The target, the archaeal DNA-binding protein TES1_1155, sets a mixed chemical problem. Its helices present a nonpolar strip, with L73, I74, L75, L78, I96 and I100 among its residues, and around it lie many basic side chains: R85, K92, K95, R103, R106 and R109. E107 is a rare acid among them. A binder has to cover the greasy strip while finding suitable partners for all that positive charge.

The starting design is an 80-residue minibinder whose helix 2 lies over the strip, while strand 2 and helix 3 reach its surroundings. The structures here are computed, and so are the verdicts on binding: they express how good each interface is predicted to be, and no experiment stands behind them.

Target sequence: MAEDIEEIRKRKLMELQRRLAEQQKAEEEAARQQAELEAQIQAILRRILTPEARERLARVKLVRPELAQQVELILVQLYQTGQIREKIDDMKLKKILAQIDARTRREFRIKW

Starting binder sequence: MMTVREEVAEILRRLAERLGGEAEVDFELDGDTFRVSFRRPPSDELRFLVQALILLLILATSEEERRRALREFRRAYVDR

The predicted pose of the binder on its target:
């Protein structure tokens, strides 16, 4: 008995469709997890930044997203450990942004 | 009692020991600006914690607040 070439093609097509569906499901789950994380971060920032500071960070995120993300993650960590005692105003956020920006520029000082 | 500068140096030393590095502290206080130098490339975790420490010092507006921030940071990340 010889196997039908059409049956072999159908098996390969079904396997490809299964793999594509699995890839799409994984992508959808990752996107949902990212959205949930971002919502949690923004809820924390609303609690710890004044409106003016939040607006500044949002503007920075549009132009320098990696800098903004660094600052967001550090602030979230400090909030979660109870280290932030009062809302951070715009002046303090400007100083934080400047300090973190200077440290991401390896050209200033690198000692090993 | 230890100065803020001395306390920061001790915290950095202990963090570097725990996280597998060595930090050389060049601590410059120009207003509220702090700089820290690393003798070797720090791990991502050490870099993150050093940045967190610096931000806490920026948030503090008095010597008393700085000392409190250092005690709480040490308790959260260094001693436990």

## Q51E + T61D

Both mutations bring in acids. On the binder's helix 2, Q51 packs against target residues I74 and I100; T61, in a loop, only grazes K92. The predicted binding call for Q51E + T61D against the target is no change, so the working design stays as it was. In the model, E51 keeps I74 and I100, hydrogen-bonds to Q70 and also reaches R103 and F108, while D61 forms a salt bridge with K92. Opposite charges suit this basic surface, but here they appear to bring no net benefit.

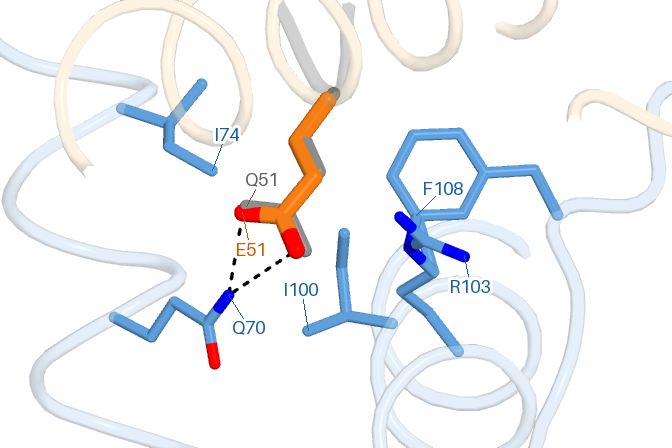
Close-up of Q51E, old side chain gray and new one orange, with target residues Q70, I74, I100, R103 and F108 in blue. Dashes in these pictures mark polar contacts in a single prediction; the discussion ignores those that don't recur across predictions.

## F34Q + R39H

These two binder loop residues, F34 and R39, have no steady contact with the target. According to the prediction, F34Q + R39H makes the binder no better or worse at holding the target, and neither mutation is kept. Q34 now packs on W112 and pairs backbone to backbone with I110; H39 still touches nothing steadily. The new contacts probably add too little to matter.

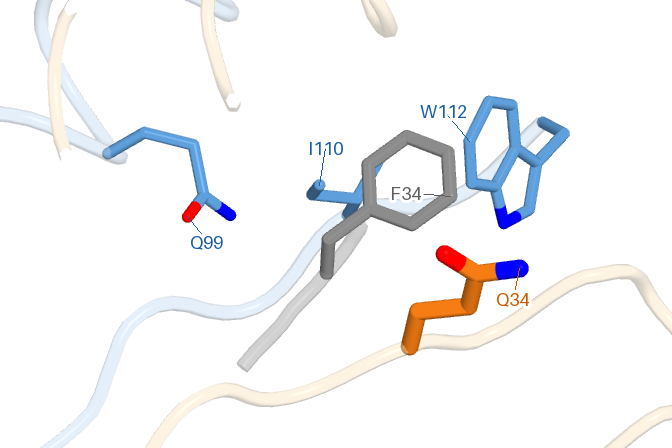
Close-up of F34Q with target residues Q99, I110 and W112.

## L55A + L56P

Both leucines sit on helix 2. L55 is buried against I74, I96 and I100 of the target, and its neighbor L56 covers L78 and Q83. It is binding to the target that is assessed for this double mutant, and it is predicted to bind far less strongly than the working design, which is retained. The model finds no reliable placement, so there are no new contacts to read. Alanine gives up nonpolar bulk and proline tends to break helices; either could be responsible, and the pair cannot be separated.

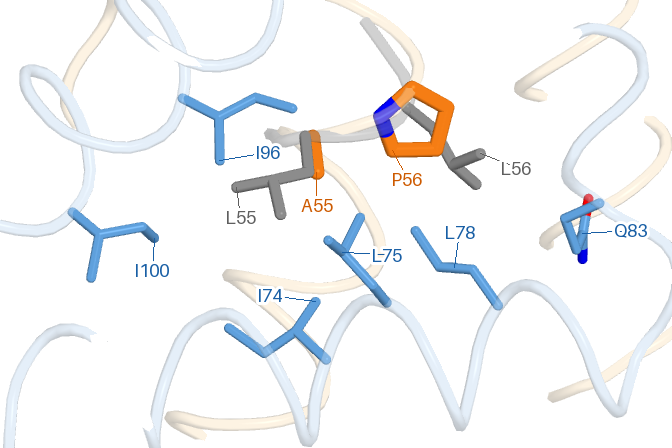
Close-up of L55A and L56P, laid onto the earlier design's pose, with target residues I74, L75, L78, Q83, I96 and I100.

## F34I + L55K

F34 is the loop residue without a steady partner; L55 is the helix 2 leucine against I74, I96 and I100. Following F34I + L55K, predicted binding to the target is sharply reduced, and the working design carries on unchanged. No dependable pose emerges. A likely contributor is K55, which would put a positive charge among nonpolar side chains, on a target already rich in basic residues.

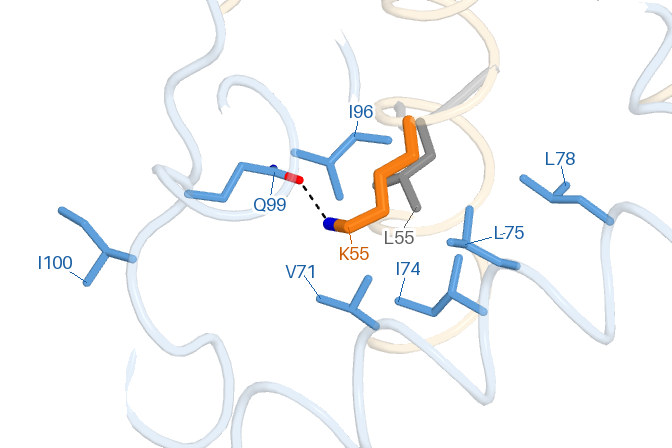
Close-up of L55K with target residues V71, I74, L75, L78, I96, Q99 and I100.

## A76P + Y77R

On the binder's helix 3, A76 makes only slight contact with Q83, while Y77 hydrogen-bonds to Q77 and T81 of the target. Upon A76P + Y77R, the complex with the target is predicted to form much less readily, and both mutations are dropped. The modelled complex is too uncertain to show what replaces the old contacts. Proline within a helix and the loss of the tyrosine are both plausible causes.

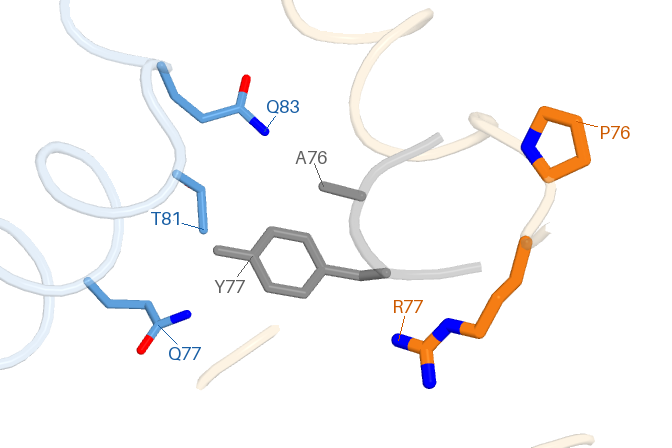
Close-up of Y77R and A76P, laid onto the earlier design's pose, with target residues Q77, T81 and Q83.

## V36I + R40F + F73L

V36, on strand 2, and R40, in a loop, lack steady target contacts; F73, on helix 3, just reaches Q83. If the binder takes on V36I + R40F + F73L, its engagement with the target will likely be impaired, so the working design is kept. I36 brushes R103, F40 finds no steady partner and L73 touches Q83 as lightly as before. These contacts do not explain the loss.

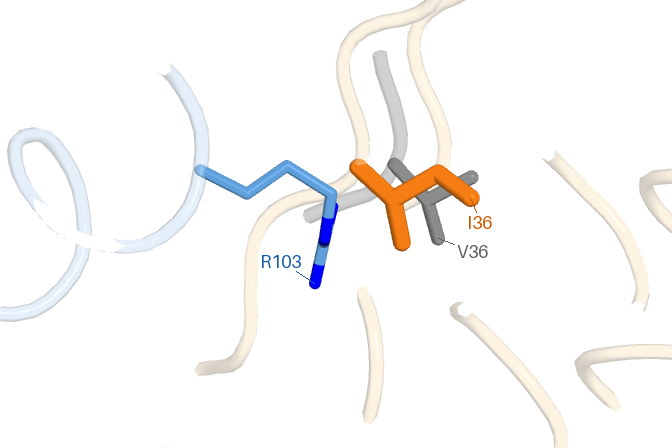
Close-up of V36I with target residue R103.

## L59R

L59, on helix 2, packs against the target's I88, and its backbone hydrogen-bonds to K92. The predicted binding call for L59R against the target is a large loss, and the leucine remains. The mutant yields no pose worth trusting. With only one mutation, the cause is confined to this position: arginine swaps a nonpolar side chain for a positive one close to K92, which probably repels it.

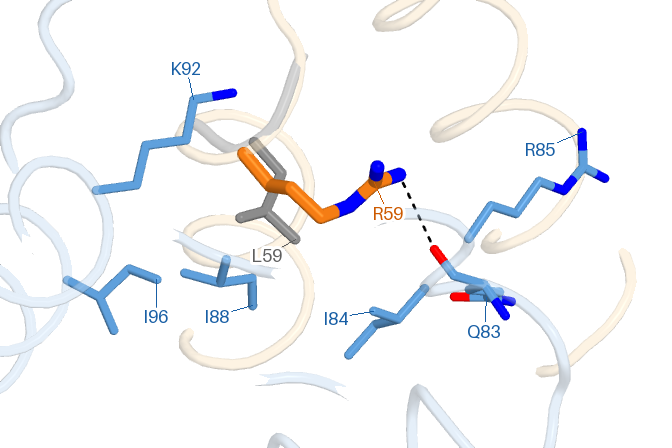
Close-up of L59R with target residues Q83, I84, R85, I88, K92 and I96.

## R39P + L56R + Y77S

R39 is free of steady target contacts, L56 covers L78 and Q83, and Y77 hydrogen-bonds to Q77 and T81. According to the prediction, R39P + L56R + Y77S makes the binder far worse at holding the target, and none of the three is carried forward. The model cannot place this mutant with any certainty. Charge in place of L56 and a much smaller side chain in place of Y77 may both hurt, but their shares are unknown.

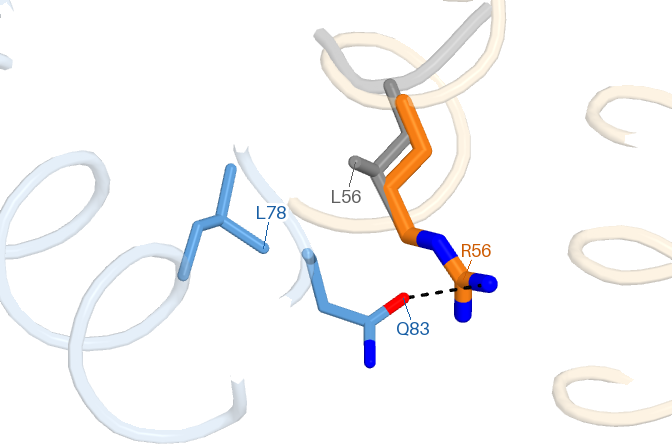
Close-up of L56R with target residues L78 and Q83.

## L59F + E72I

L59 packs on I88, with its backbone bonded to K92; E72, on helix 3, forms a salt bridge with the target's R85. It is binding to the target that is assessed for L59F + E72I, and the mutant is predicted to bind far less strongly than the working design, which stands. Again the pose is unreliable. Isoleucine cannot pair with R85, and phenylalanine may be too bulky for leucine's place, though the two effects are entangled.

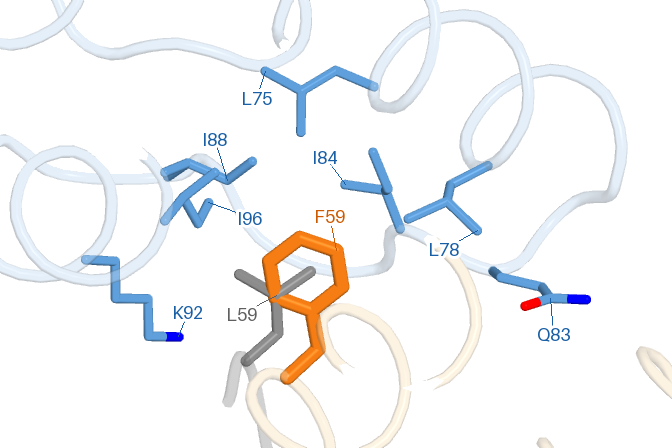
Close-up of L59F with target residues L75, L78, Q83, I84, I88, K92 and I96.

## R35N + Q51N

R35, on strand 2, packs on the target's R109 despite their like charges, and Q51 lies against I74 and I100. Following R35N + Q51N, predicted binding to the target is enhanced, and this double mutant becomes the working design. The pose shifts: N35 hydrogen-bonds to R106, and N51 keeps its packing while hydrogen-bonding to R103. Elsewhere, F38 packs on E107, R47 forms a salt bridge with E107, and L55 gains L75 but loses I100. Removing the clash of like charges probably helps, though the share of each mutation is not resolved.

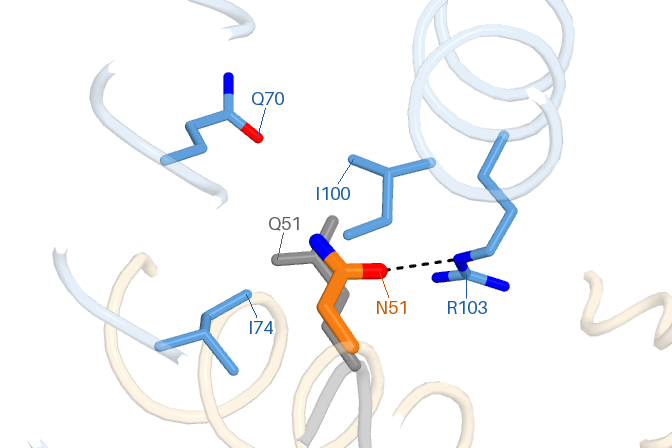
Close-up of Q51N with target residues Q70, I74, I100 and R103.

## A76I

A76 still makes only marginal contact with Q83. Upon A76I, the complex with the target is predicted to form more readily, and I76 joins the working design. The isoleucine packs on Q83. As the only mutation, it points to the extra nonpolar bulk as the likely source of the gain.

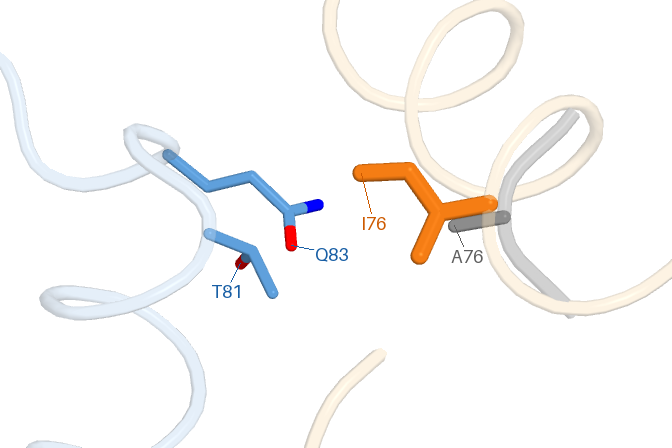
Close-up of A76I with target residues T81 and Q83.

## L55Q

In the shifted pose, L55 packs on I74, L75, L78 and I96. If the binder takes on L55Q, its engagement with the target will likely be severely impaired, so L55 stays. Q55 keeps I74 and I96 but loses L75 and L78. The pose moves again, with N51 packing on I74 and L59 on I96, evidently without making up the difference. A polar side chain is probably a poor match for this nonpolar patch.

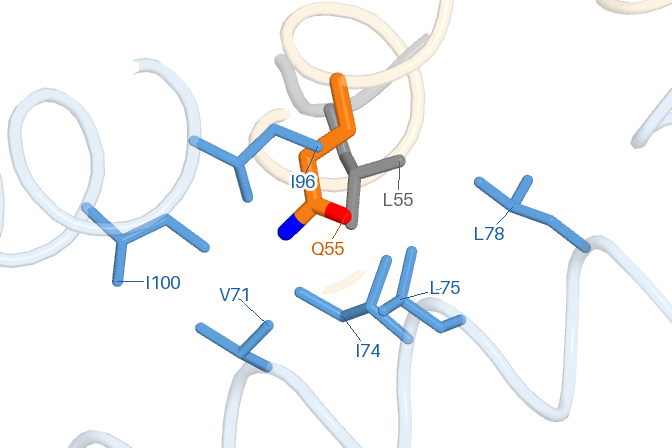
Close-up of L55Q with target residues V71, I74, L75, L78, I96 and I100.

## T33R

T33, a binder loop residue, lightly touches the target's Q99. The predicted binding call for T33R against the target is no change, and the working design keeps its threonine. R33 has no steady contact, while R68 on helix 3 now packs on R85. Position 33 is probably too marginal for the swap to count.

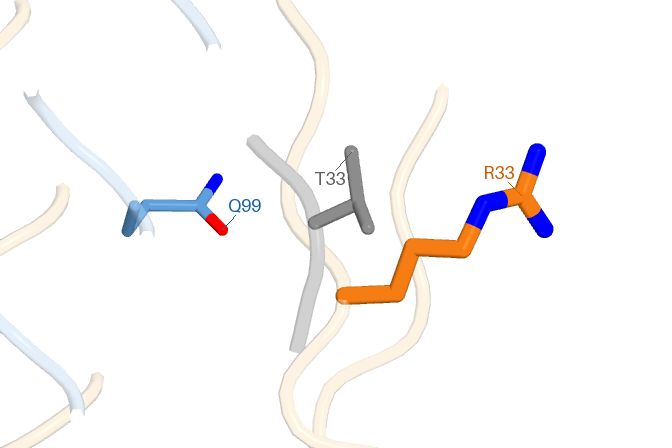
Close-up of T33R with target residue Q99.

## V36Y + N51W + I76N

V36 has no steady partner, N51 packs on I100, and I76 packs on Q83. According to the prediction, V36Y + N51W + I76N makes the binder far worse at holding the target, and all three are set aside. Yet contacts are plentiful: Y36 packs on R103, W51 on Q70, I74 and T104, and N76 hydrogen-bonds to Q83. F34 packs on Q99 and N35 hydrogen-bonds to R103, as does the backbone of F34. The contacts do not account for the loss.

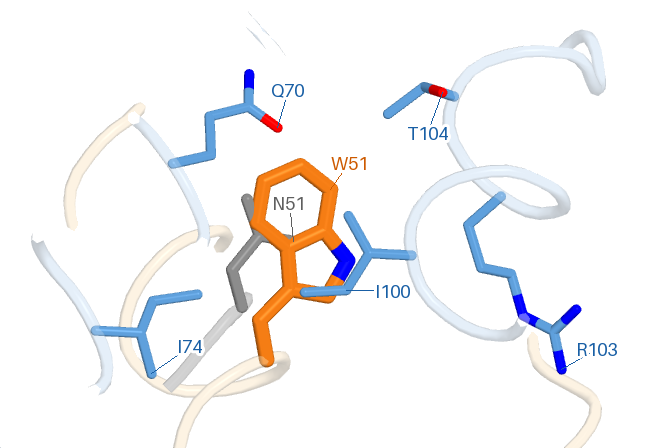
Close-up of N51W with target residues Q70, I74, I100, R103 and T104.

## I76M

I76 is the helix 3 residue packed on Q83. It is binding to the target that is assessed for I76M, and the mutant is predicted to bind less strongly than the working design, so isoleucine is retained. M76 packs on T81 instead of Q83, and the backbone of F34 gains a hydrogen bond to R103. Methionine's more flexible side chain may fit less well here.

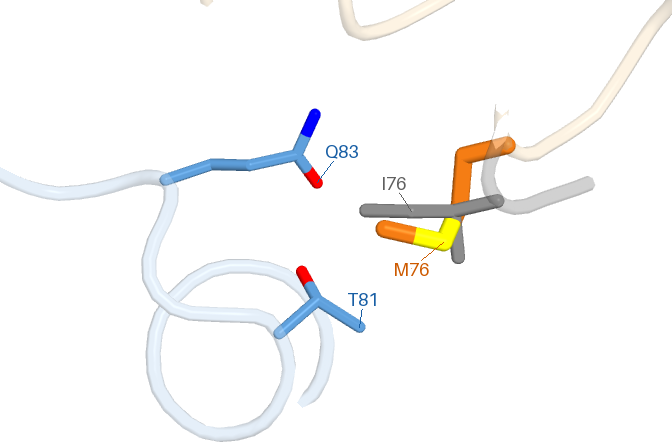
Close-up of I76M with target residues T81 and Q83.

## D32E + S37T + L55I

D32, in a loop, forms a salt bridge with the target's K95; S37, on strand 2, has no steady contact; L55 packs on I74, L75, L78 and I96. Following D32E + S37T + L55I, predicted binding to the target is enhanced, and all three enter the working design. E32 loses K95 and T37 remains without a partner, but I55 holds I74, L78 and I96 and reaches I100, giving up L75. The new packing on I100 may outweigh the lost salt bridge, though no mutation here is tested alone.

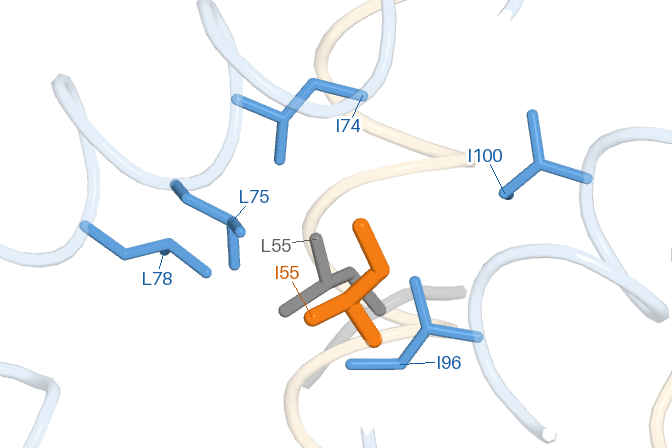
Close-up of L55I with target residues I74, L75, L78, I96 and I100.

## P42L + A52D + I54V

P42 is a loop residue without steady contacts, A52 lies lightly against I74 and L78, and I54 packs on Q99 and R103. Upon P42L + A52D + I54V, the complex with the target is predicted to form far less readily, and the working design is left alone. No pose can be relied on. An acid at 52, beside nonpolar I74 and L78, is a plausible culprit, but the other two mutations cannot be excluded.

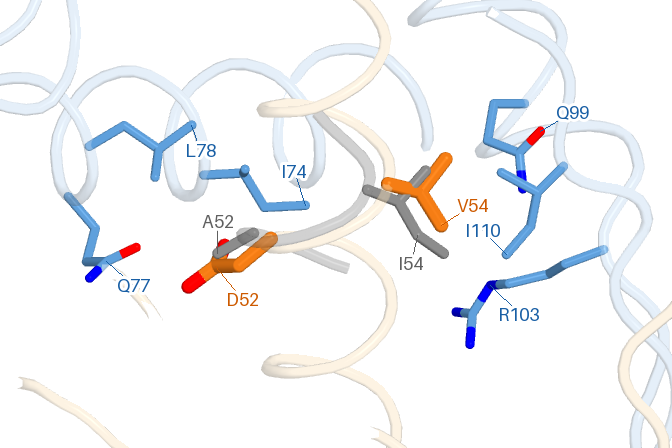
Close-up of I54V and A52D with target residues I74, Q77, L78, Q99, R103 and I110.

## The final design

The best design overall is the working design as it now stands, carrying D32E, R35N, S37T, Q51N, L55I and A76I. It is predicted to bind far better than the starting design.

Final binder sequence: MMTVREEVAEILRRLAERLGGEAEVDFELDGETFNVTFRRPPSDELRFLVNALIILLILATSEEERRRALREFRRIYVDR

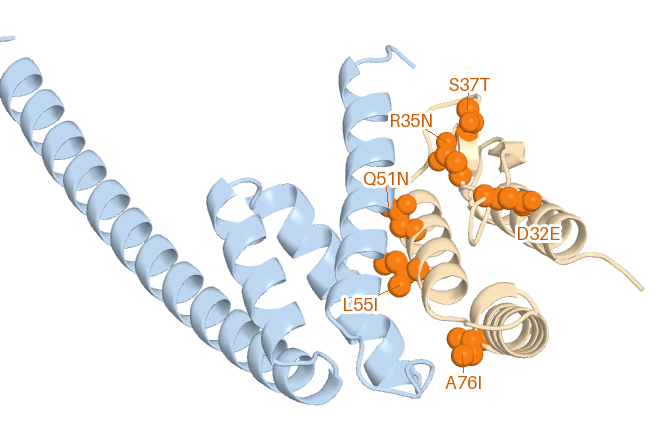
The whole final complex, target pale blue and binder pale orange, with the side chains that differ from the start shown as orange spheres.

## What this target wants from a binder

The predictions favor a binder whose helix 2 supplies most of the contact. F48, I55, L56, I58 and L59 cover the nonpolar strip and its edges, and I54 packs on Q99 and R103. Position 55 calls for a bulky aliphatic side chain: glutamine fails there alone, and alanine and lysine fail in company. Position 59 favors leucine over arginine, tested alone, and probably over phenylalanine. Leucine at 56 is also the safer choice, since proline and arginine both appear in failed combinations.

Around the strip, polar groups need matching partners. N35 and N51 hydrogen-bond to R103, R47 pairs with E107, and E72 pairs with R85. On helix 3, Y77 hydrogen-bonds to Q77 and Q83, and both mutants lacking it fare badly, though never with that mutation alone. Position 76 favors isoleucine, which outdoes alanine and methionine in single swaps.

What to avoid is positive charge facing the target's basic residues, and polar or charged side chains against its nonpolar strip. R68, still close to R85, is a remaining weak point. Added acids are no guaranteed remedy: Q51E + T61D gains a salt bridge without a predicted improvement. Nor do more contacts ensure a better complex, as V36Y + N51W + I76N shows.